# Editing an antibody Fv against a CBS domain-containing protein

The target is a CBS domain-containing protein from Bacillota.

Target sequence: MAKVENRTLREIMTKDVATVTLKDNVYEVACKMRDWNVGVIPVVDEKEDVIGVITDRDIVIRGLAEKRQGSAAIEQVMSRDIILGQPGMTVDEAAKIMAQHQIRRLPVVENGKLVGIVAIADMAVREVHQDETNEAIREISQPTQS

Starting Fv, with each chain numbered sequentially: VH: QVQLQESGPGLVKPSETLSLTCTVSGFLIYQYSMHWVRQAPGKGLEWLGVILTNGGTNYNTPFTSRLTISVDTSKNQFSLKLSSVTAADTAVYYCARSEKQRGYHWGQGTLVTVSS VL: EIVLTQSPDFQSVTPKEKVTITCRASQSVYNILHWYQQKPDQSPKLLIKHATTLESGIPSRFSGSGSGTDFTLTINSLEAEDAATYYCQQQFRLPDTFGQGTKLEIK

The predicted pose of the binder on its target:
């Protein structure tokens, strides 16, 4: 049986990814989070290049806590320094990067363009014989009832 | 214009805490991972640590017990504290901005000398 | 940690000549490898990002190539102001690491 750590991000990534642009406001992002049931949305430009990310925590901490309205521009709320995966990366490599940067979602880009997203949970459901890295994935990704 | 400027004392006594502030302009500091790097005289570049956009930190292994990096987003500043310094901590200290793993935008650097 | 090894450590070169500096990573960093120029008493200056992309404002005589573990910085027609120390850097995994540096001097 092939171990999940040897698989690439292209093999496991979600390809249908909700995105927003700088023309969207905080309200529109929140609606898309609700409708797609996601807490993280990549921000793309007109060329589909990834220019940032917005999380539901960003909206709370940088939006609401700063008294910004839903009509506020997302540029004030987003993060521009985002960690990106590549389709050829292995699951093990990506998991280590995600742990180091304390993120649960990793946008996957090819030539600057968004091609997918991976979640820690997508990695943890596939059993592997692993050292510290797989142990960390398993602990972080334990399912919760929803 | 993206600018980063380190400030702090240029001389620190052994066993004391080295404290530096990086003030940035031209960008919102909370949107970027912010790094500290140092360079001992005549030596190469040594990565110290990062504060991430989510407020988390990651420190280089030799410094985990002595290093604190923090951010003050209202002032567009982040800081470094390195405790229990010795002469080996004498270096030029740089702050740097990272964006999407596309390299650093560096501050001008500030020399800190650890001497009695 | 990912170790970057540059070659050569030092090179004395004649103006107008082509210069090649290499950087080898201890494991694949994909294309997440950058090149910096540092002159005495100055901060490092980004030249090349993601192995091959020239940073805005950097002269076209600088170029980068490679992927995975083997990378090259090329200066096609060396000018006097290119005398400096050059560093490669990876940002694939923390800690971010740098090569030991390559010092170029002009004859």
């Amino acid at each position: 049986m092939a171990k999940v750590e040897n698989r690439t991000l292209r093999e496991i990534m979600t390809k249908d990814v909700a995105t927003v642009t700088l023309k969207d406001n905080v309200y529109e992002v929140a609606c898309k989070m609700r409708d797609w049931n996601v807490g993280v949305i990549p921000v793309v430009d007109e060329k589909e290049d990834v220019i940032g990310v917005i999380t539901d925590r960003d909206i709370v901490i940088r939006g609401l806590a700063e008294k910004r309205q839903g009509s506020a521009a997302i540029e004030q709320v987003m993060s521009r320094d985002i960690i990106l995966g590549q389709p050829g990366m292995t699951v093990d490599e990506a998991a280590k990067i995600m742990a180091q940067h304390q993120i649960r979602r990793l946008p996957v880009v090819e030539n600057g363009k968004l091609v997918g997203i991976v979640a820690i949970a997508d990695m943890a459901v596939r059993e592997v014989h692993q050292d510290e890295t797989n142990e960390a994935i398993r602990e972080i990704s334990q399912p919760t009832q929803s | 214009q993206v600018q980063l400027q380190e400030s702090g004392p240029g001389l620190v006594k052994p066993s004391e805490t080295l404290s530096l502030t990086c003030t940035v302009s031209g960008f919102l500091i909370y949107q970027y991972s912010m790094h500290w790097v140092r360079q001992a005289p005549g030596k190469g570049l040594e990565w110290l640590g990062v504060i991430l956009t989510n407020g988390g930190t990651n420190y280089n292994t030799p410094f985990t017990s002595r290093l604190t990096i923090s951010v003050d987003t209202s002032k567009n500043q982040f800081s470094l504290k390195l405790s229990s310094v010795t002469a080996a901590d004498t270096a030029v200290y740089y702050c740097a901005r990272s964006e999407k793993q596309r390299g650093y935008h560096w501050g001008q650097g500030t020399l800190v000398t650890v001497s009695s | 940690e990912i170790v970057l090894t540059q070659s050569p450590d030092f090179q004395s070169v004649t103006p107008k000549e082509k210069v090649t500096i290499t950087c080898r990573a201890s494991q694949s960093v994909y294309n997440i490898l950058h090149w910096y120029q540092q002159k005495p008493d100055q901060s490092p200056k980004l030249l090349i990002k993601h192995a091959t992309t020239l940073e805005s404002g950097i002269p076209s005589r600088f170029s980068g190539s490679g992927s995975g573990t083997d990378f090259t910085l090329t200066i096609n027609s060396l000018e006097a102001e290119d005398a400096a120390t050059y560093y490669c850097q990876q940002q694939f995994r923390l800690p971010d690491t740098f090569g030991q540096g390559t010092k170029l001097e002009i004859k």

All structures and binding effects described here are predicted by computation, and none is measured in a laboratory.

## 1. Heavy-chain Y30H

In CDR-H1, heavy-chain Y30 rests against target R62, hydrogen-bonds to it through its own backbone, and also bonds to the target Q76 backbone. With Y30H, predicted binding is much weaker. No reliable complex emerges, so contacts cannot explain the loss.

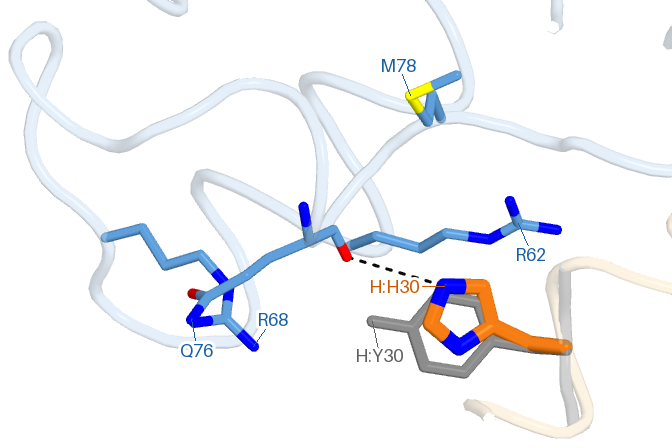
Heavy-chain Y30H, with the old side chain gray, the new one orange, and target R62, R68, Q76 and M78 blue. Dashes in these pictures mark polar contacts in a single prediction; the discussion ignores those that don't recur across predictions.

## 2. Light-chain L94Q

Light-chain L94, in CDR-L3, lies against target Q100 and H101, and its backbone hydrogen-bonds to Q100. The L94Q candidate ranks worse than the parent sequence. Glutamine keeps the Q100 contacts but loses H101, while heavy-chain T57 loses its bond to target Q102. Leucine probably covers the histidine ring better than a polar amide does.

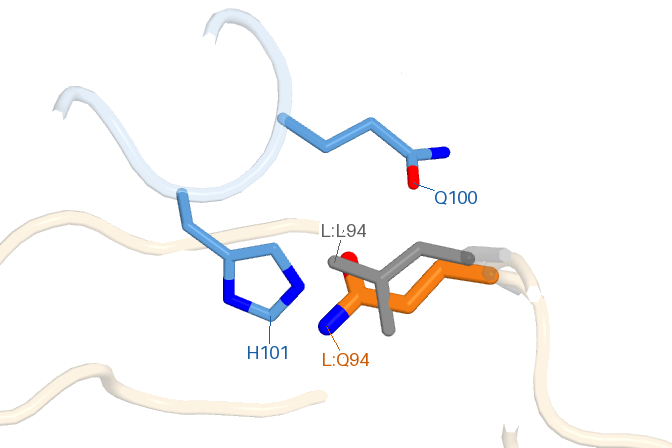
Light-chain L94Q beside target Q100 and H101.

## 3. Light-chain I32L and R93F

Light-chain I32, in CDR-L1, grazes target Q86 and M89, while light-chain R93, in CDR-L3, holds a positive charge near target K96. With I32L and R93F, predicted affinity increases greatly, and this candidate becomes the parent sequence.

The leucine remains peripheral, but the phenylalanine settles against target E93, K96 and I97. Heavy-chain L28 also gains contact with target Q76. Replacing charge repulsion with aromatic packing on a helix plausibly explains the gain, although neither edit is tested alone.

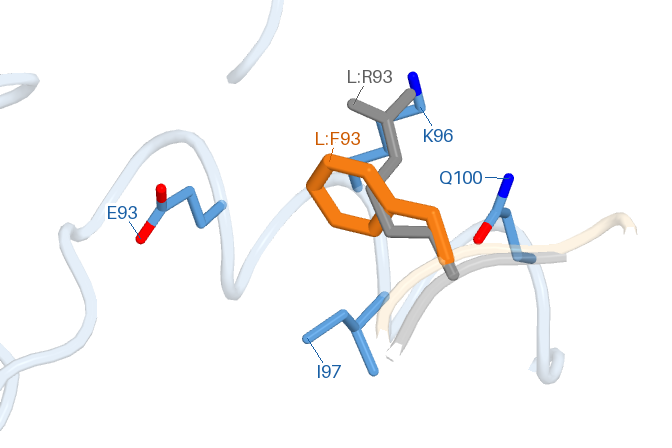
Light-chain R93F with target E93, K96, I97 and Q100.

## 4. Light-chain F92Y

F92Y adds a hydroxyl to light-chain F92, a CDR-L3 ring touching target M89, E93 and I97. The edit is computed to be strongly unfavorable. The hydroxyl may be hard to accommodate on this partly nonpolar patch, but there is no dependable structure to confirm that.

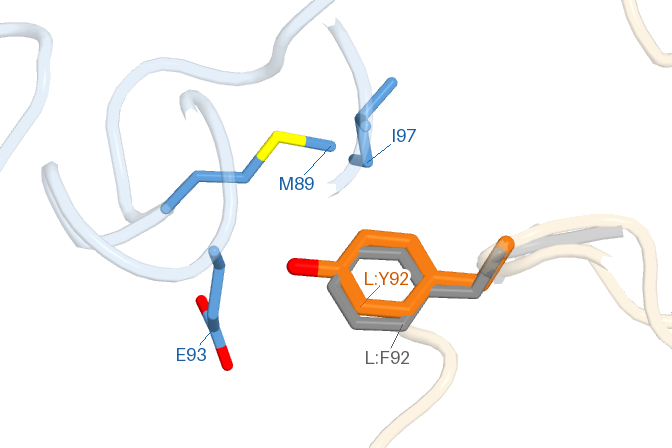
Light-chain F92Y near target M89, E93 and I97.

## 5. Heavy-chain S98Y and light-chain L94I

S98Y enlarges a heavy-chain CDR-H3 serine that scarcely reaches target D81, while L94I reshapes the light-chain leucine on target Q100 and H101. Predicted affinity decreases.

Isoleucine preserves the leucine's contacts, and tyrosine meets target D81 and I83. However, heavy-chain T53 loses contact with target S79, and heavy-chain T57 and K100 lose backbone bonds to target Q102 and D81, respectively. Either edit may be displacing neighboring loops.

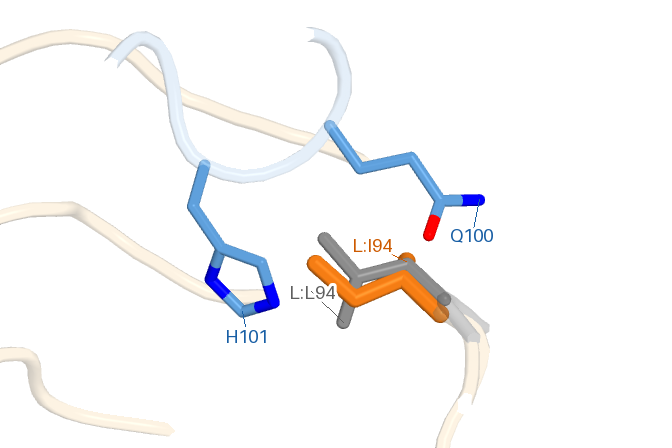
Light-chain L94I beside target Q100 and H101.

## 6. Heavy-chain K100L and Q101E

In CDR-H3, heavy-chain K100 touches target I82 and hydrogen-bonds to the V50 backbone, while its own backbone bonds to target D81. Heavy-chain Q101 lies on target I83 and bonds to the L84 backbone. Together, K100L and Q101E rank far worse.

The Fv docks differently, with leucine at target D16 and V17, and glutamate bonding to target T19 and forming a salt bridge with K32. A new negative charge near target D81 might disfavor the original site, but this candidate cannot separate the edits.

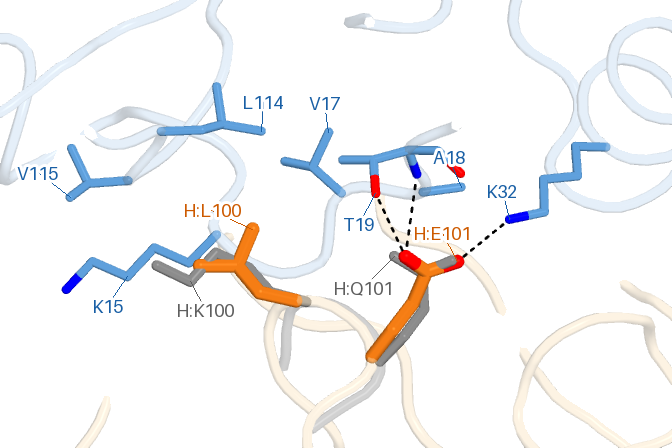
Heavy-chain K100L and Q101E, with the parent overlaid on the candidate's pose, near target V17, T19 and K32.

## 7. Heavy-chain Y32S and light-chain L94N

Heavy-chain Y32, in CDR-H1, covers target R80 and D81, and light-chain L94 contacts target Q100 and H101. Combining Y32S with L94N makes predicted binding much weaker.

Serine only brushes target D81, and asparagine loses H101. Bonds from heavy-chain T57 and N58 to target Q102 and Q100 also disappear. Reduced packing at either edited position could contribute.

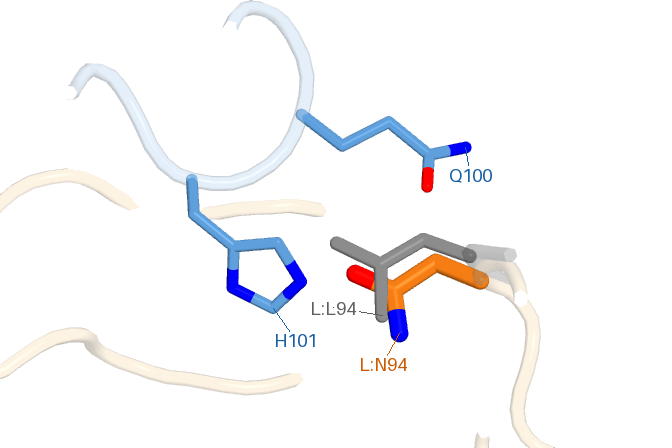
Light-chain L94N with target Q100 and H101.

## 8. Light-chain Y30R

Light-chain Y30, in CDR-L1, sits against target G88, M89 and E93, hydrogen-bonding to E93 and the G88 backbone. Y30R ranks worse. The modelled binding mode changes, with arginine forming salt bridges to target D24 and E28 and bonding to the K23 backbone. Tyrosine's combination of ring and hydroxyl probably helps hold the original arrangement.

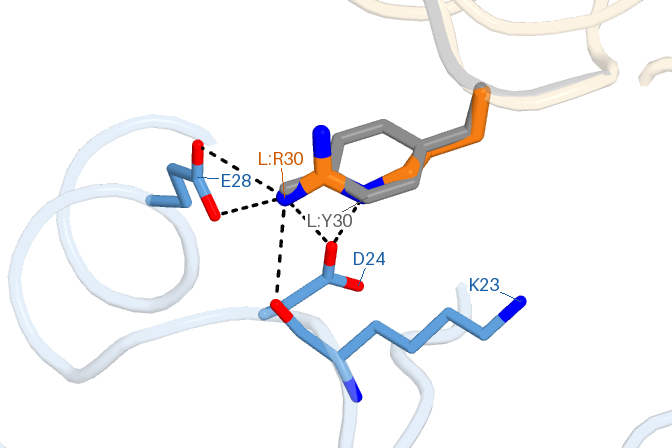
Light-chain Y30R, with the parent overlaid on the candidate's pose, near target K23, D24 and E28.

## 9. Heavy-chain K100L

K100L now appears alone, replacing the heavy-chain lysine that contacts target V50, D81 and I82. Predicted binding is stronger, and the edit joins the parent sequence.

Leucine gives up the bond to target V50, retains the D81 backbone-mediated bond and I82 contact, and adds packing against L84. A branched nonpolar side chain seems to suit these hydrophobic neighbors. This also points to heavy-chain Q101E as the liability in candidate 6.

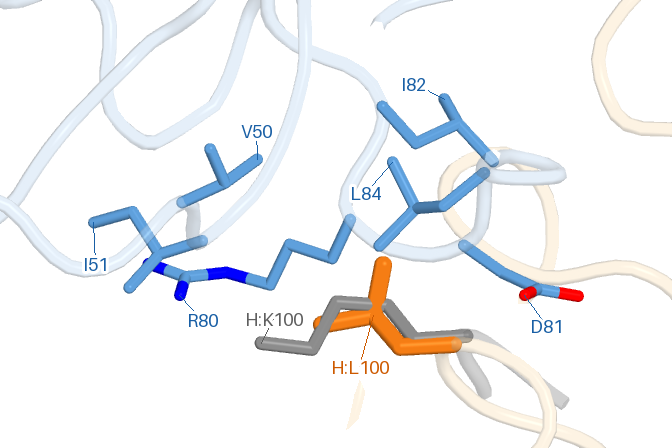
Heavy-chain K100L among target V50, D81, I82 and L84.

## 10. Heavy-chain E99D

E99D shortens a heavy-chain CDR-H3 glutamate in marginal contact with target R80 and D81. Predicted affinity is essentially unchanged, and the edit is not kept. Aspartate just grazes target D81, suggesting that neither acid contributes much directly.

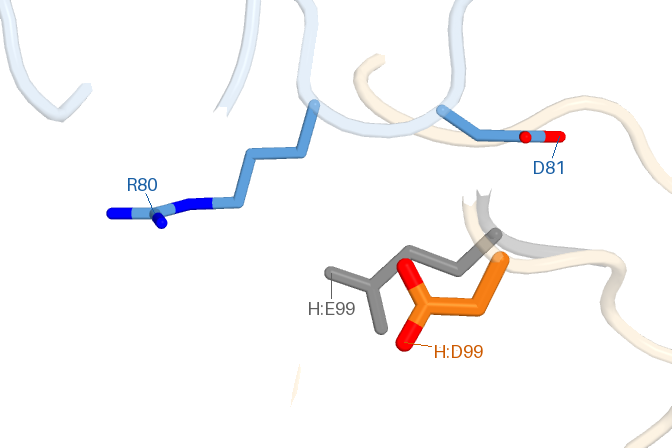
Heavy-chain E99D near target R80 and D81.

## 11. Light-chain F92R

F92R puts a charged side chain in place of the light-chain ring on target M89, E93 and I97. This is computed to be unfavorable.

Arginine forms a salt bridge with target E93 but abandons M89 and I97. Light-chain Y30 also loses packing against target G88, and light-chain N31 its bond to target Q86. Taken with F92Y, this suggests a preference for a nonpolar ring.

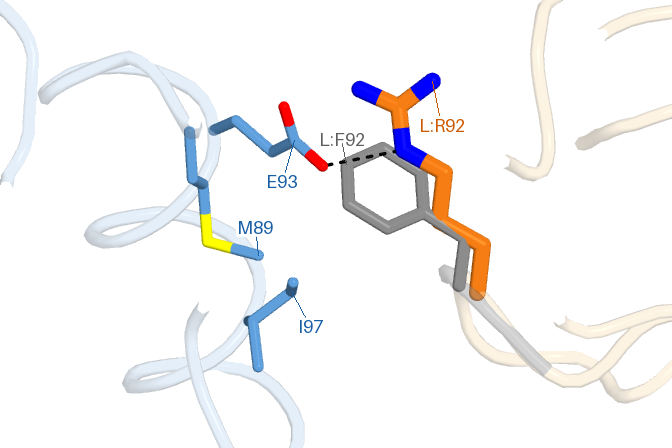
Light-chain F92R with target M89, E93 and I97.

## 12. Heavy-chain Q31Y

Heavy-chain Q31, in CDR-H1, hydrogen-bonds to the backbone of target E75 and M78, touches R80, and pairs backbone to backbone with R80 and D81. Predicted affinity decreases with Q31Y.

Tyrosine preserves the backbone pairing but turns to target R62 and Q76, while heavy-chain L28 and Y30 lose their Q76 contacts. The ring apparently sacrifices the amide's bonds and competes with its own neighbors.

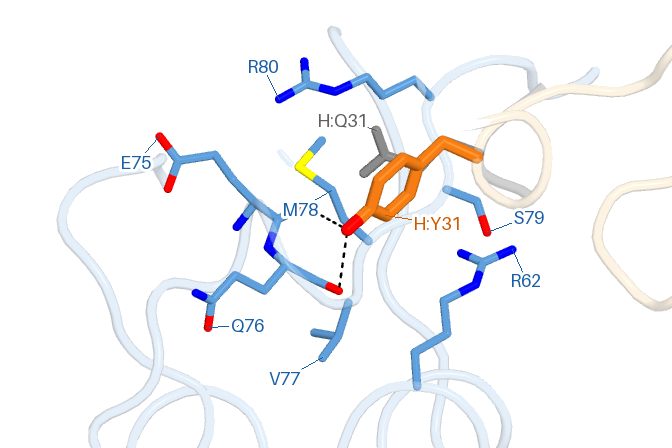
Heavy-chain Q31Y among target R62, E75, Q76, M78 and R80.

## 13. Heavy-chain Q101S

Q101S trims the heavy-chain glutamine that meets target I83 and the L84 backbone. The candidate ranks about level with the parent sequence, which is retained. Serine loses the L84 bond and only skims target D81 and I83. Glutamine's contacts therefore seem dispensable, and the trouble with Q101E more likely lies in its charge.

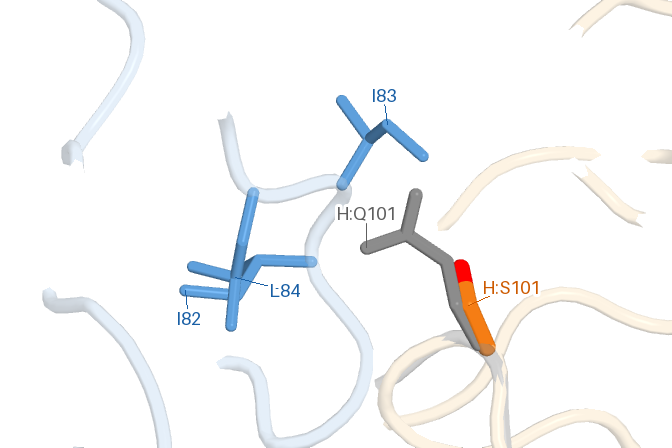
Heavy-chain Q101S beside target I82, I83 and L84.

## 14. Heavy-chain S33P and light-chain F93W

Heavy-chain S33, in CDR-H1, hydrogen-bonds to target D81 through both backbone and side chain. Light-chain F93 lies on target E93, K96 and I97. With S33P and F93W, predicted binding is far weaker.

Tryptophan keeps the same partners, whereas proline touches target D81 without bonding to it. Proline lacks both a hydroxyl and a backbone NH, making it the likelier cause, though the edits are not separated.

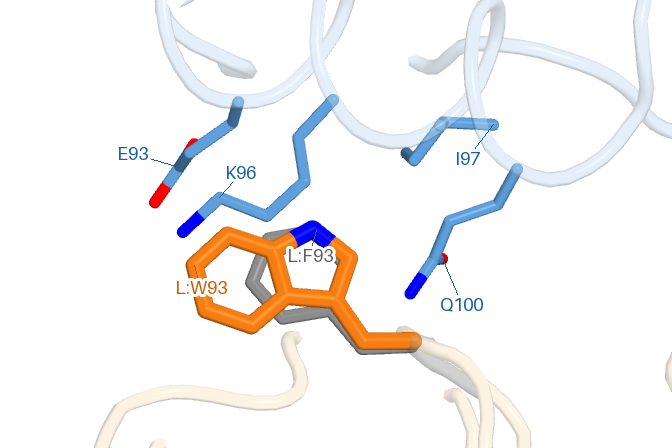
Light-chain F93W with target E93, K96, I97 and Q100.

## 15. Heavy-chain S98Y and L100V

Heavy-chain S98 hardly contacts target D81, while heavy-chain L100 bonds to it through its backbone and rests on target I82 and L84. S98Y with L100V ranks much worse.

Tyrosine again reaches target D81 and I83, but valine retains only I82. Heavy-chain Y32 loses target D81, and heavy-chain T53 loses target R62 and S79. Crowding by tyrosine, valine's shorter reach, or both may be responsible.

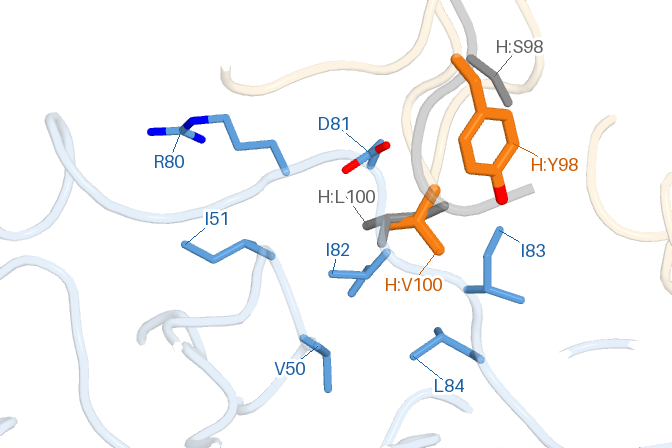
Heavy-chain L100V and S98Y among target D81, I82, I83 and L84.

## The final design and what the predictions favor

Candidate 9 is the best overall, carrying light-chain I32L and R93F and heavy-chain K100L. It ranks far better than the starting Fv, and its interface is predicted with confidence.

Final sequence: VH: QVQLQESGPGLVKPSETLSLTCTVSGFLIYQYSMHWVRQAPGKGLEWLGVILTNGGTNYNTPFTSRLTISVDTSKNQFSLKLSSVTAADTAVYYCARSELQRGYHWGQGTLVTVSS VL: EIVLTQSPDFQSVTPKEKVTITCRASQSVYNLLHWYQQKPDQSPKLLIKHATTLESGIPSRFSGSGSGTDFTLTINSLEAEDAATYYCQQQFFLPDTFGQGTKLEIK

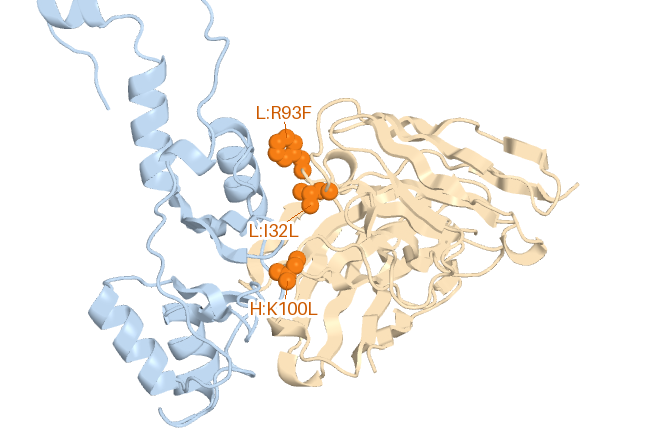
The final complex, with the target pale blue, the binder pale orange, and side chains that differ from the start as orange spheres.

On the light chain, the predictions favor nonpolar packing along the target surface from M89 to H101, with phenylalanine at light-chain positions 92 and 93 and leucine at 94. Support for light-chain F93 comes jointly with I32L. Tyrosine at light-chain position 30 supplies both packing and hydrogen bonds.

On the heavy chain, they favor keeping Y30, Q31, Y32 and S33, whose rings and hydrogen-bonding groups engage target R62 and the loop from E75 to D81. Heavy-chain position 100 does best with leucine against target I82 and L84, while position 99 tolerates aspartate and 101 tolerates serine.

The predictions disfavor added polarity at light-chain 92 and 94, arginine at light-chain 30, and heavy-chain Y30H, Q31Y and Q101E. Paired edits also cast doubt on heavy-chain Y32S, S33P, S98Y and L100V. No new salt bridge in these candidates makes up for the packing that is lost.